The target is the HTH IS408-type domain-containing protein from Candidatus Kentron sp. TUN.

Target sequence: MQKIYEILRLEHEAKLSHGNIAKALGVSKGAVTKYVGLAQDRRIGWPLPEGQDDETLARLLLPSRKPVVGKVEPDYFWIHTELKRKGVTIQLLWAEYTATHGAAAYQYSRFCELYRHWRQ

Starting minibinder sequence: QSAAEVERDIRRLFRAAAPYMEAEERRRIRAIIRAGRFSPRNRRQFRRYLAERLRELRREAAQ

All structures and outcomes here are computed predictions, and none has been checked by experiment.

Step 1 changes the binder's R to Y at position 28 and F to L at position 38, and the variant scores far below the starting design. R28, in helix 2, forms salt bridges with target E82 and E96 and lies against L92, while F38, in the following loop, rests on target T98. The variant cannot be placed reliably on the target. Losing the positive charge that pairs with the glutamates is a likely cause, though the two changes are not separated.

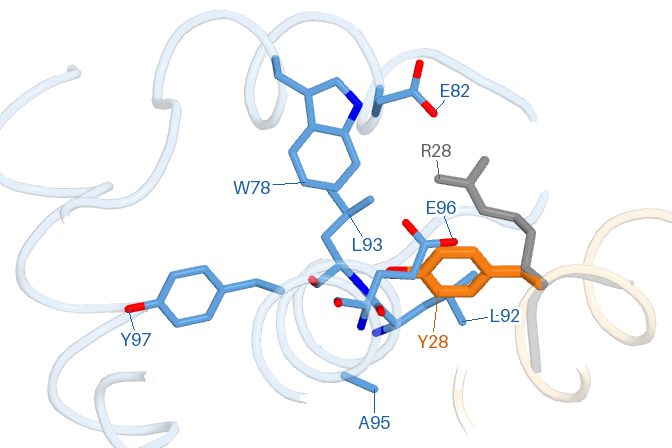
R to Y at position 28, laid onto the earlier pose, with the old side chain in gray, the new one in orange and target residues, including E82, L92 and E96, in blue. These views use one predicted model apiece and draw its polar contacts as dashes; a bond that most other predictions lack is treated as absent in the text.

Step 2 changes Y to H at position 49, in helix 3, and predicted affinity rises sharply. The tyrosine contacts target Q91; the histidine keeps that contact and also meets target W94 and Y108. Its smaller polar ring may fit better between the glutamine and these aromatic side chains. H49 is carried forward in the best design so far.

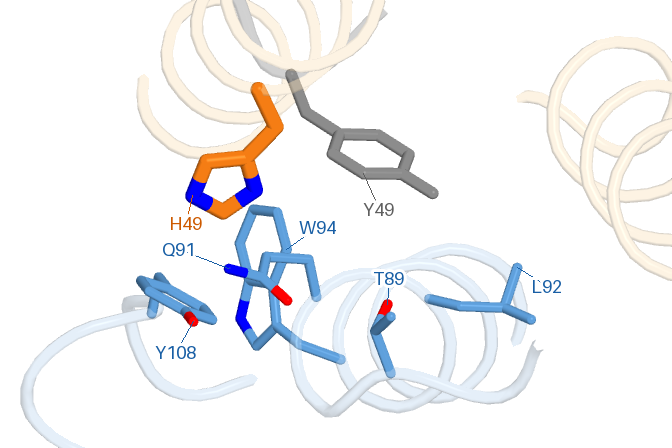
Y to H at position 49, with target Q91, W94 and Y108.

In step 3, F to I at position 46 scores far below the best design so far. The phenylalanine, in helix 3, sits against target W94 and A95, and with isoleucine no dependable binding pose emerges. Both side chains are hydrophobic, which suggests that the ring's size or flat shape matters here.

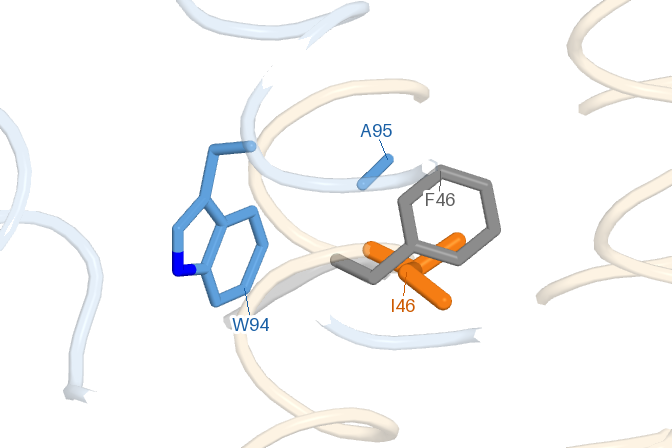
F to I at position 46, laid onto the earlier pose beside target W94 and A95.

Step 4 combines E to L at position 24 with E to D at position 25, and predicted affinity decreases. Binder E24, in helix 2, forms a salt bridge with target R85, which the leucine only grazes. Position 25 has marginal contact with target G87 before and after, so the lost charge pair is the likelier explanation.

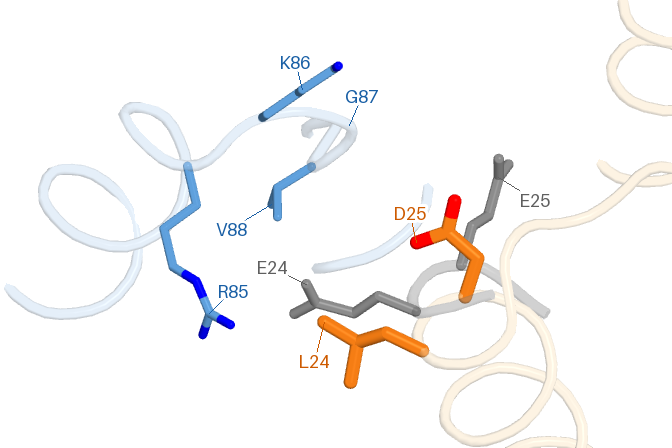
E to L at position 24 and E to D at position 25, with target R85, K86 and G87.

Step 5 changes E to K at position 24 and E to H at position 25. Predicted affinity falls steeply. The lysine replaces the salt bridge to target R85 with a positive charge close to that arginine. The histidine settles against target G87 and hydrogen-bonds to its backbone, but any benefit appears to be outweighed by the repulsion next door.

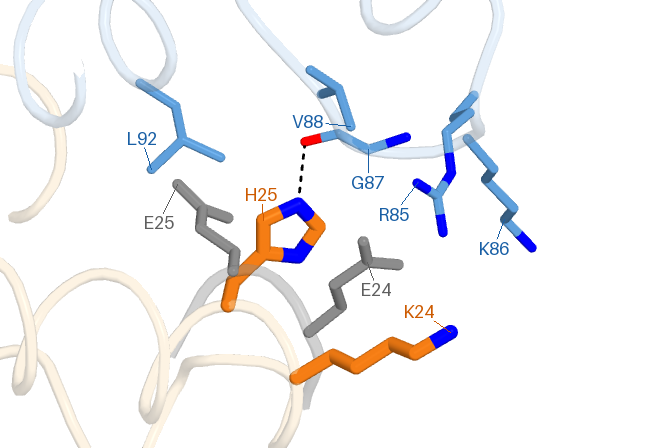
E to K at position 24 and E to H at position 25, with target R85, G87 and L92.

With I to F at position 32 and S to L at position 39 in step 6, predicted affinity is much lower. Binder I32, in helix 2, nestles against target A95, E96 and A99, while loop residue S39 only brushes target G102 and A103. The variant's placement is uncertain. Phenylalanine may be too bulky for this close approach to the target helix, although the leucine could also contribute.

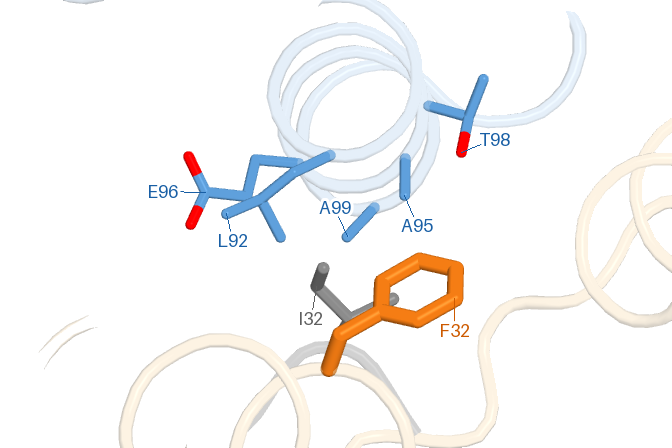
I to F at position 32, with target A95, E96 and A99.

Step 7, R to G at position 28 with F to L at position 38, scores far below the best design so far. Glycine removes the side chain that pairs with target E82 and E96 and covers L92, leucine replaces the ring on target T98, and no reliable complex is predicted. Glycine may also loosen helix 2. Both replacements of binder R28 come with L38, so the arginine's importance remains an inference from its contacts.

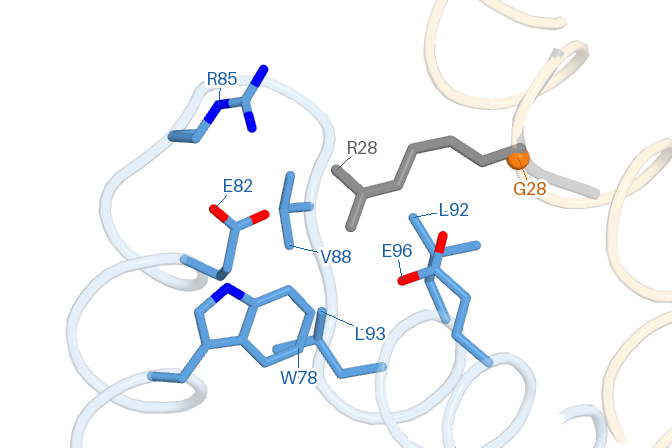
R to G at position 28, laid onto the earlier pose near target E82, R85, L92 and E96.

Step 8 changes R to L at position 37, and predicted affinity decreases greatly. This loop arginine lies against target A99, and its backbone hydrogen-bonds to the backbone of target G102. The leucine variant has no well-defined pose. Leucine could in principle make the same backbone bond, so the contacts do not readily explain so large a loss.

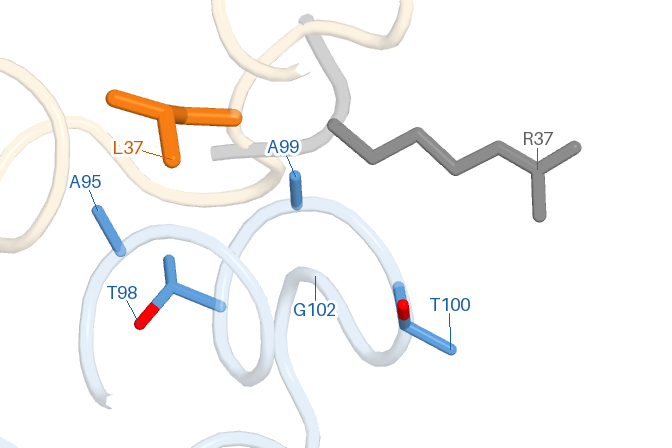
R to L at position 37, laid onto the earlier pose near target A99, T100 and G102.

Step 9 pairs I to D at position 29 with N to Y at position 42, and predicted affinity is far lower. Binder I29, in helix 2, lightly touches target L92, and N42, in helix 3, rests against target W94. The new contacts cannot be assigned with confidence. A charge beside the hydrophobic leucine or a large ring crowding the tryptophan could each be responsible.

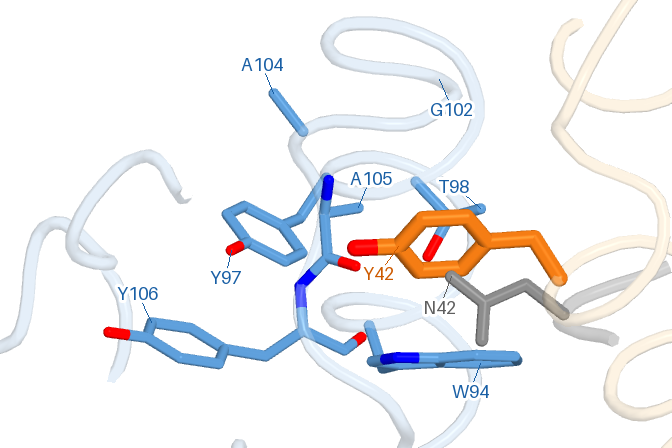
N to Y at position 42, laid onto the earlier pose near target W94, Y97 and T98.

Step 10 pairs I to V at position 32 with F to S at position 38, and predicted affinity increases. The valine keeps contact with target A95 and E96 but no longer reaches A99. The serine stays against target T98, as the phenylalanine does, and adds hydrogen bonds to its side chain and to the backbone of T98 and A99. Elsewhere, binder E22 gains a salt bridge with target K86 and binder E25 closes onto target G87, while binder R37 loses its backbone bond to target G102. The new polar contacts plausibly account for the gain, but neither change is tested alone. V32 and S38 join H49 in the best design so far.

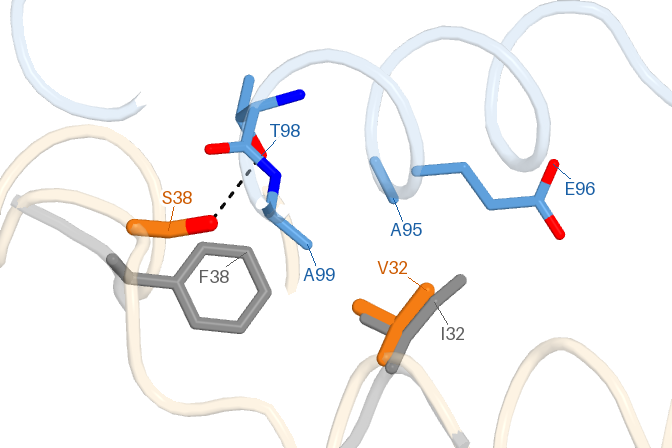
I to V at position 32 and F to S at position 38, with the old binder laid onto the new pose beside target A95, E96, T98 and A99.

In step 11, F to L at position 46 and R to A at position 53 make predicted affinity fall sharply. Binder F46 contacts target A95, whereas R53, farther along helix 3, has no lasting contact with the target. The variant finds no convincing pose. Together with step 3, this suggests that an aliphatic side chain cannot stand in for the ring, though an effect of A53 is not excluded.

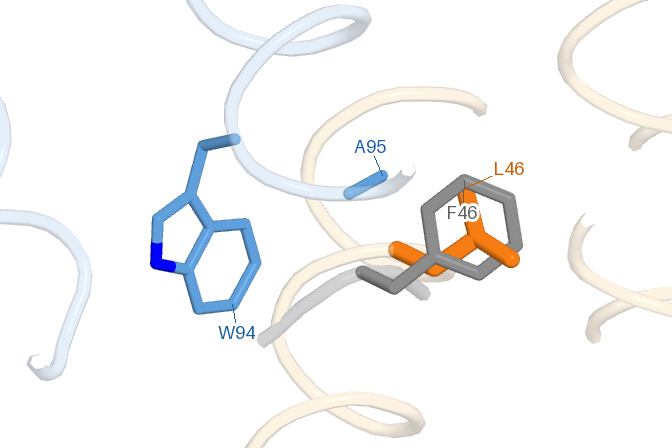
F to L at position 46, laid onto the earlier pose beside target W94 and A95.

Step 12, Q to E at position 45, scores below the best design so far. The glutamate, in helix 3, keeps the glutamine's contact with target W94 and adds Y108, and binder F46 also reaches target W94. However, binder E25 loses its close contact with target G87, and binder S38 loses its hydrogen bond to the backbone of target A99. Since the two side chains are similar in shape, a charge may be less welcome than a neutral amide against this aromatic patch.

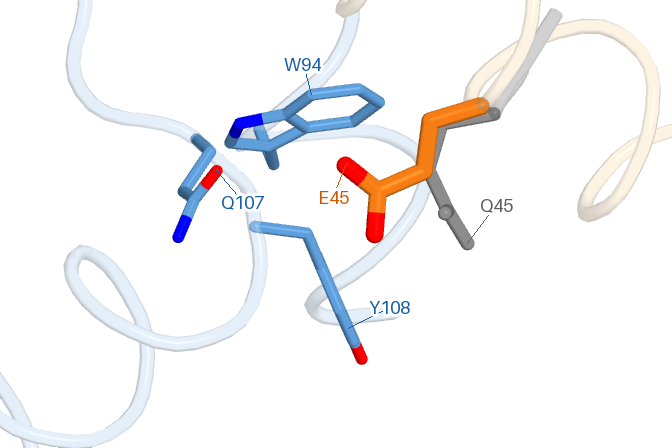
Q to E at position 45, with target W94, Q107 and Y108.

Step 13 changes A to G at position 23 and R to G at position 37, and predicted affinity is about the same. Position 23, in helix 2, makes no persistent target contact in either form. G37 gives up the arginine's contact with target A99, and binder S38 loses its hydrogen bonds to the target's T98 side chain and A99 backbone. These particular contacts therefore seem dispensable.

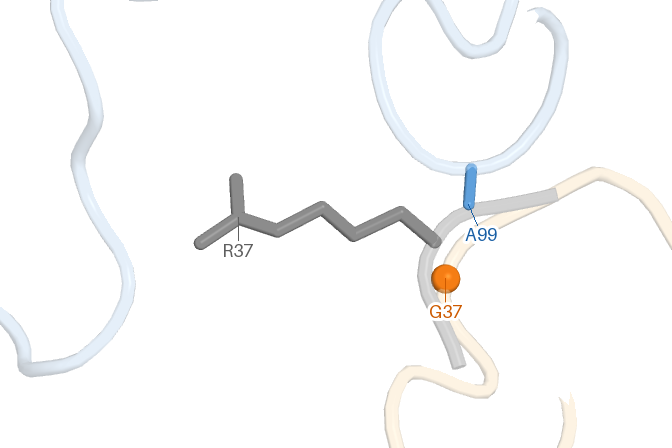
R to G at position 37, with target A99.

Step 14 introduces R to S at position 37 and P to Y at position 40, leaving predicted affinity essentially unchanged. The serine does not keep the contact with target A99, and position 40, in helix 3, engages the target with neither residue. Binder S38 loses its close fit against target T98 and its bond to the A99 backbone. Position 37 thus seems to tolerate small residues; the contrast with step 8 may reflect leucine itself or the earlier loop, which still contains F38.

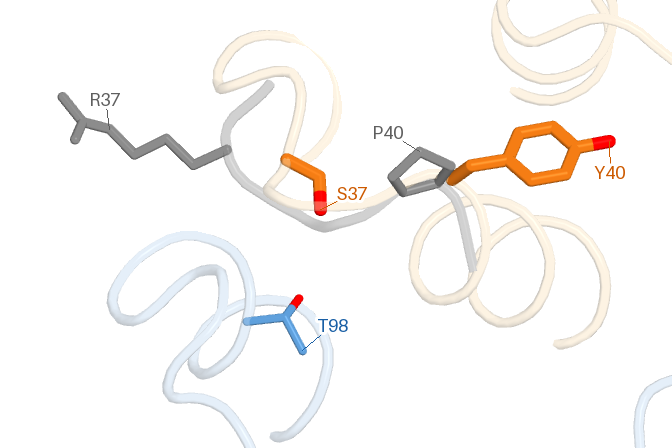
R to S at position 37 and P to Y at position 40, with the old binder laid onto the new pose beside target T98.

With I to V at position 29 and N to L at position 42, step 15 scores far below the best design so far. Position 29 remains in glancing contact with target L92. Binder N42 touches target W94 and T98, and the leucine extends this to A95 and A99, but the binder shifts. Its S38 loses its fit against target T98 and its hydrogen bonds to that side chain and the A99 backbone. Similar losses are tolerated in steps 13 and 14, so the shift, perhaps driven by the leucine, is the more plausible cause.

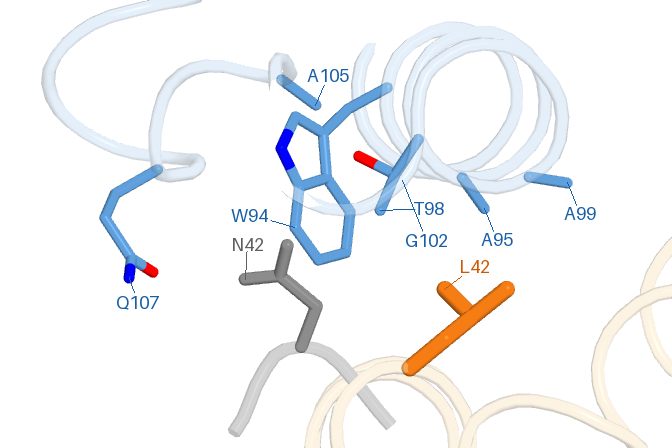
N to L at position 42, with target W94, A95, T98 and A99.

Step 16 changes E to K at position 25 and Q to F at position 45, and predicted affinity is much lower. Where binder E25 sits against target G87, the lysine only skims G87 and T89. The phenylalanine retains contact with target W94 and adds Y108, as glutamate does in step 12, again without a net gain. A positive charge near the target's basic R85 and K86 loop may be unfavorable, as may the loss of the amide at position 45.

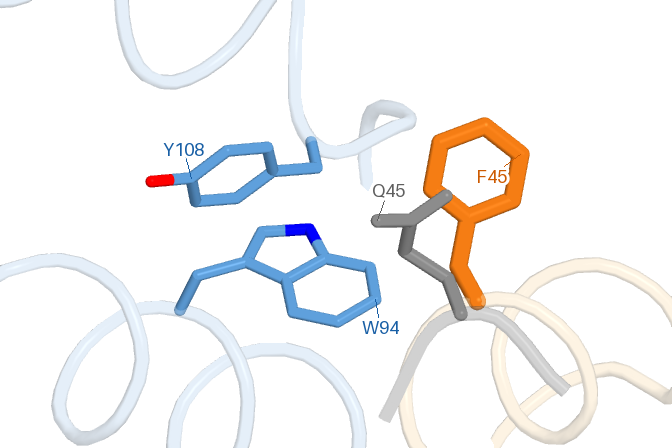
Q to F at position 45, with target W94 and Y108.

The best design overall comes from step 10 and scores far above the starting design. It carries I to V at position 32, F to S at position 38 and Y to H at position 49, and its interface is predicted with confidence.

Final minibinder sequence: QSAAEVERDIRRLFRAAAPYMEAEERRRIRAVIRAGRSSPRNRRQFRRHLAERLRELRREAAQ

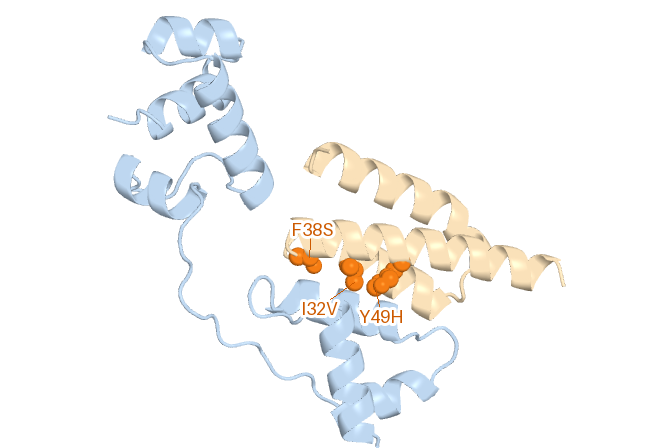
The whole final complex, with the target in pale blue, the binder in pale orange and the side chains that differ from the start as orange spheres.

The predictions favor a binder that matches the target's charges along helix 2 and the loop before it. Acidic residues at binder positions 22 and 24 pair with target K86 and R85, and arginine at 28 pairs with target E82 and E96. Against the target helix from A95 to A99, the favored combination is a compact hydrophobic residue at 32 and a small hydrogen-bonding residue at 38. Around target W94, binder helix 3 does best with neutral amides at 42 and 45, phenylalanine at 46 against target A95, and histidine at 49 reaching target Q91, W94 and Y108. That histidine is the only improvement traced to a single change.

Binder positions 23 and 40 appear tolerant, and 37 accepts glycine or serine in the final design. Single changes argue against leucine at 37, glutamate at 45 and isoleucine at 46. With less certainty, paired changes argue against lysine at 24 or 25, losing E24 or R28, and bulkier hydrophobic residues at 32, 42 or 45. Touching more of this target does not by itself raise predicted affinity; the predictions favor side chains whose size and charge suit the patch they meet.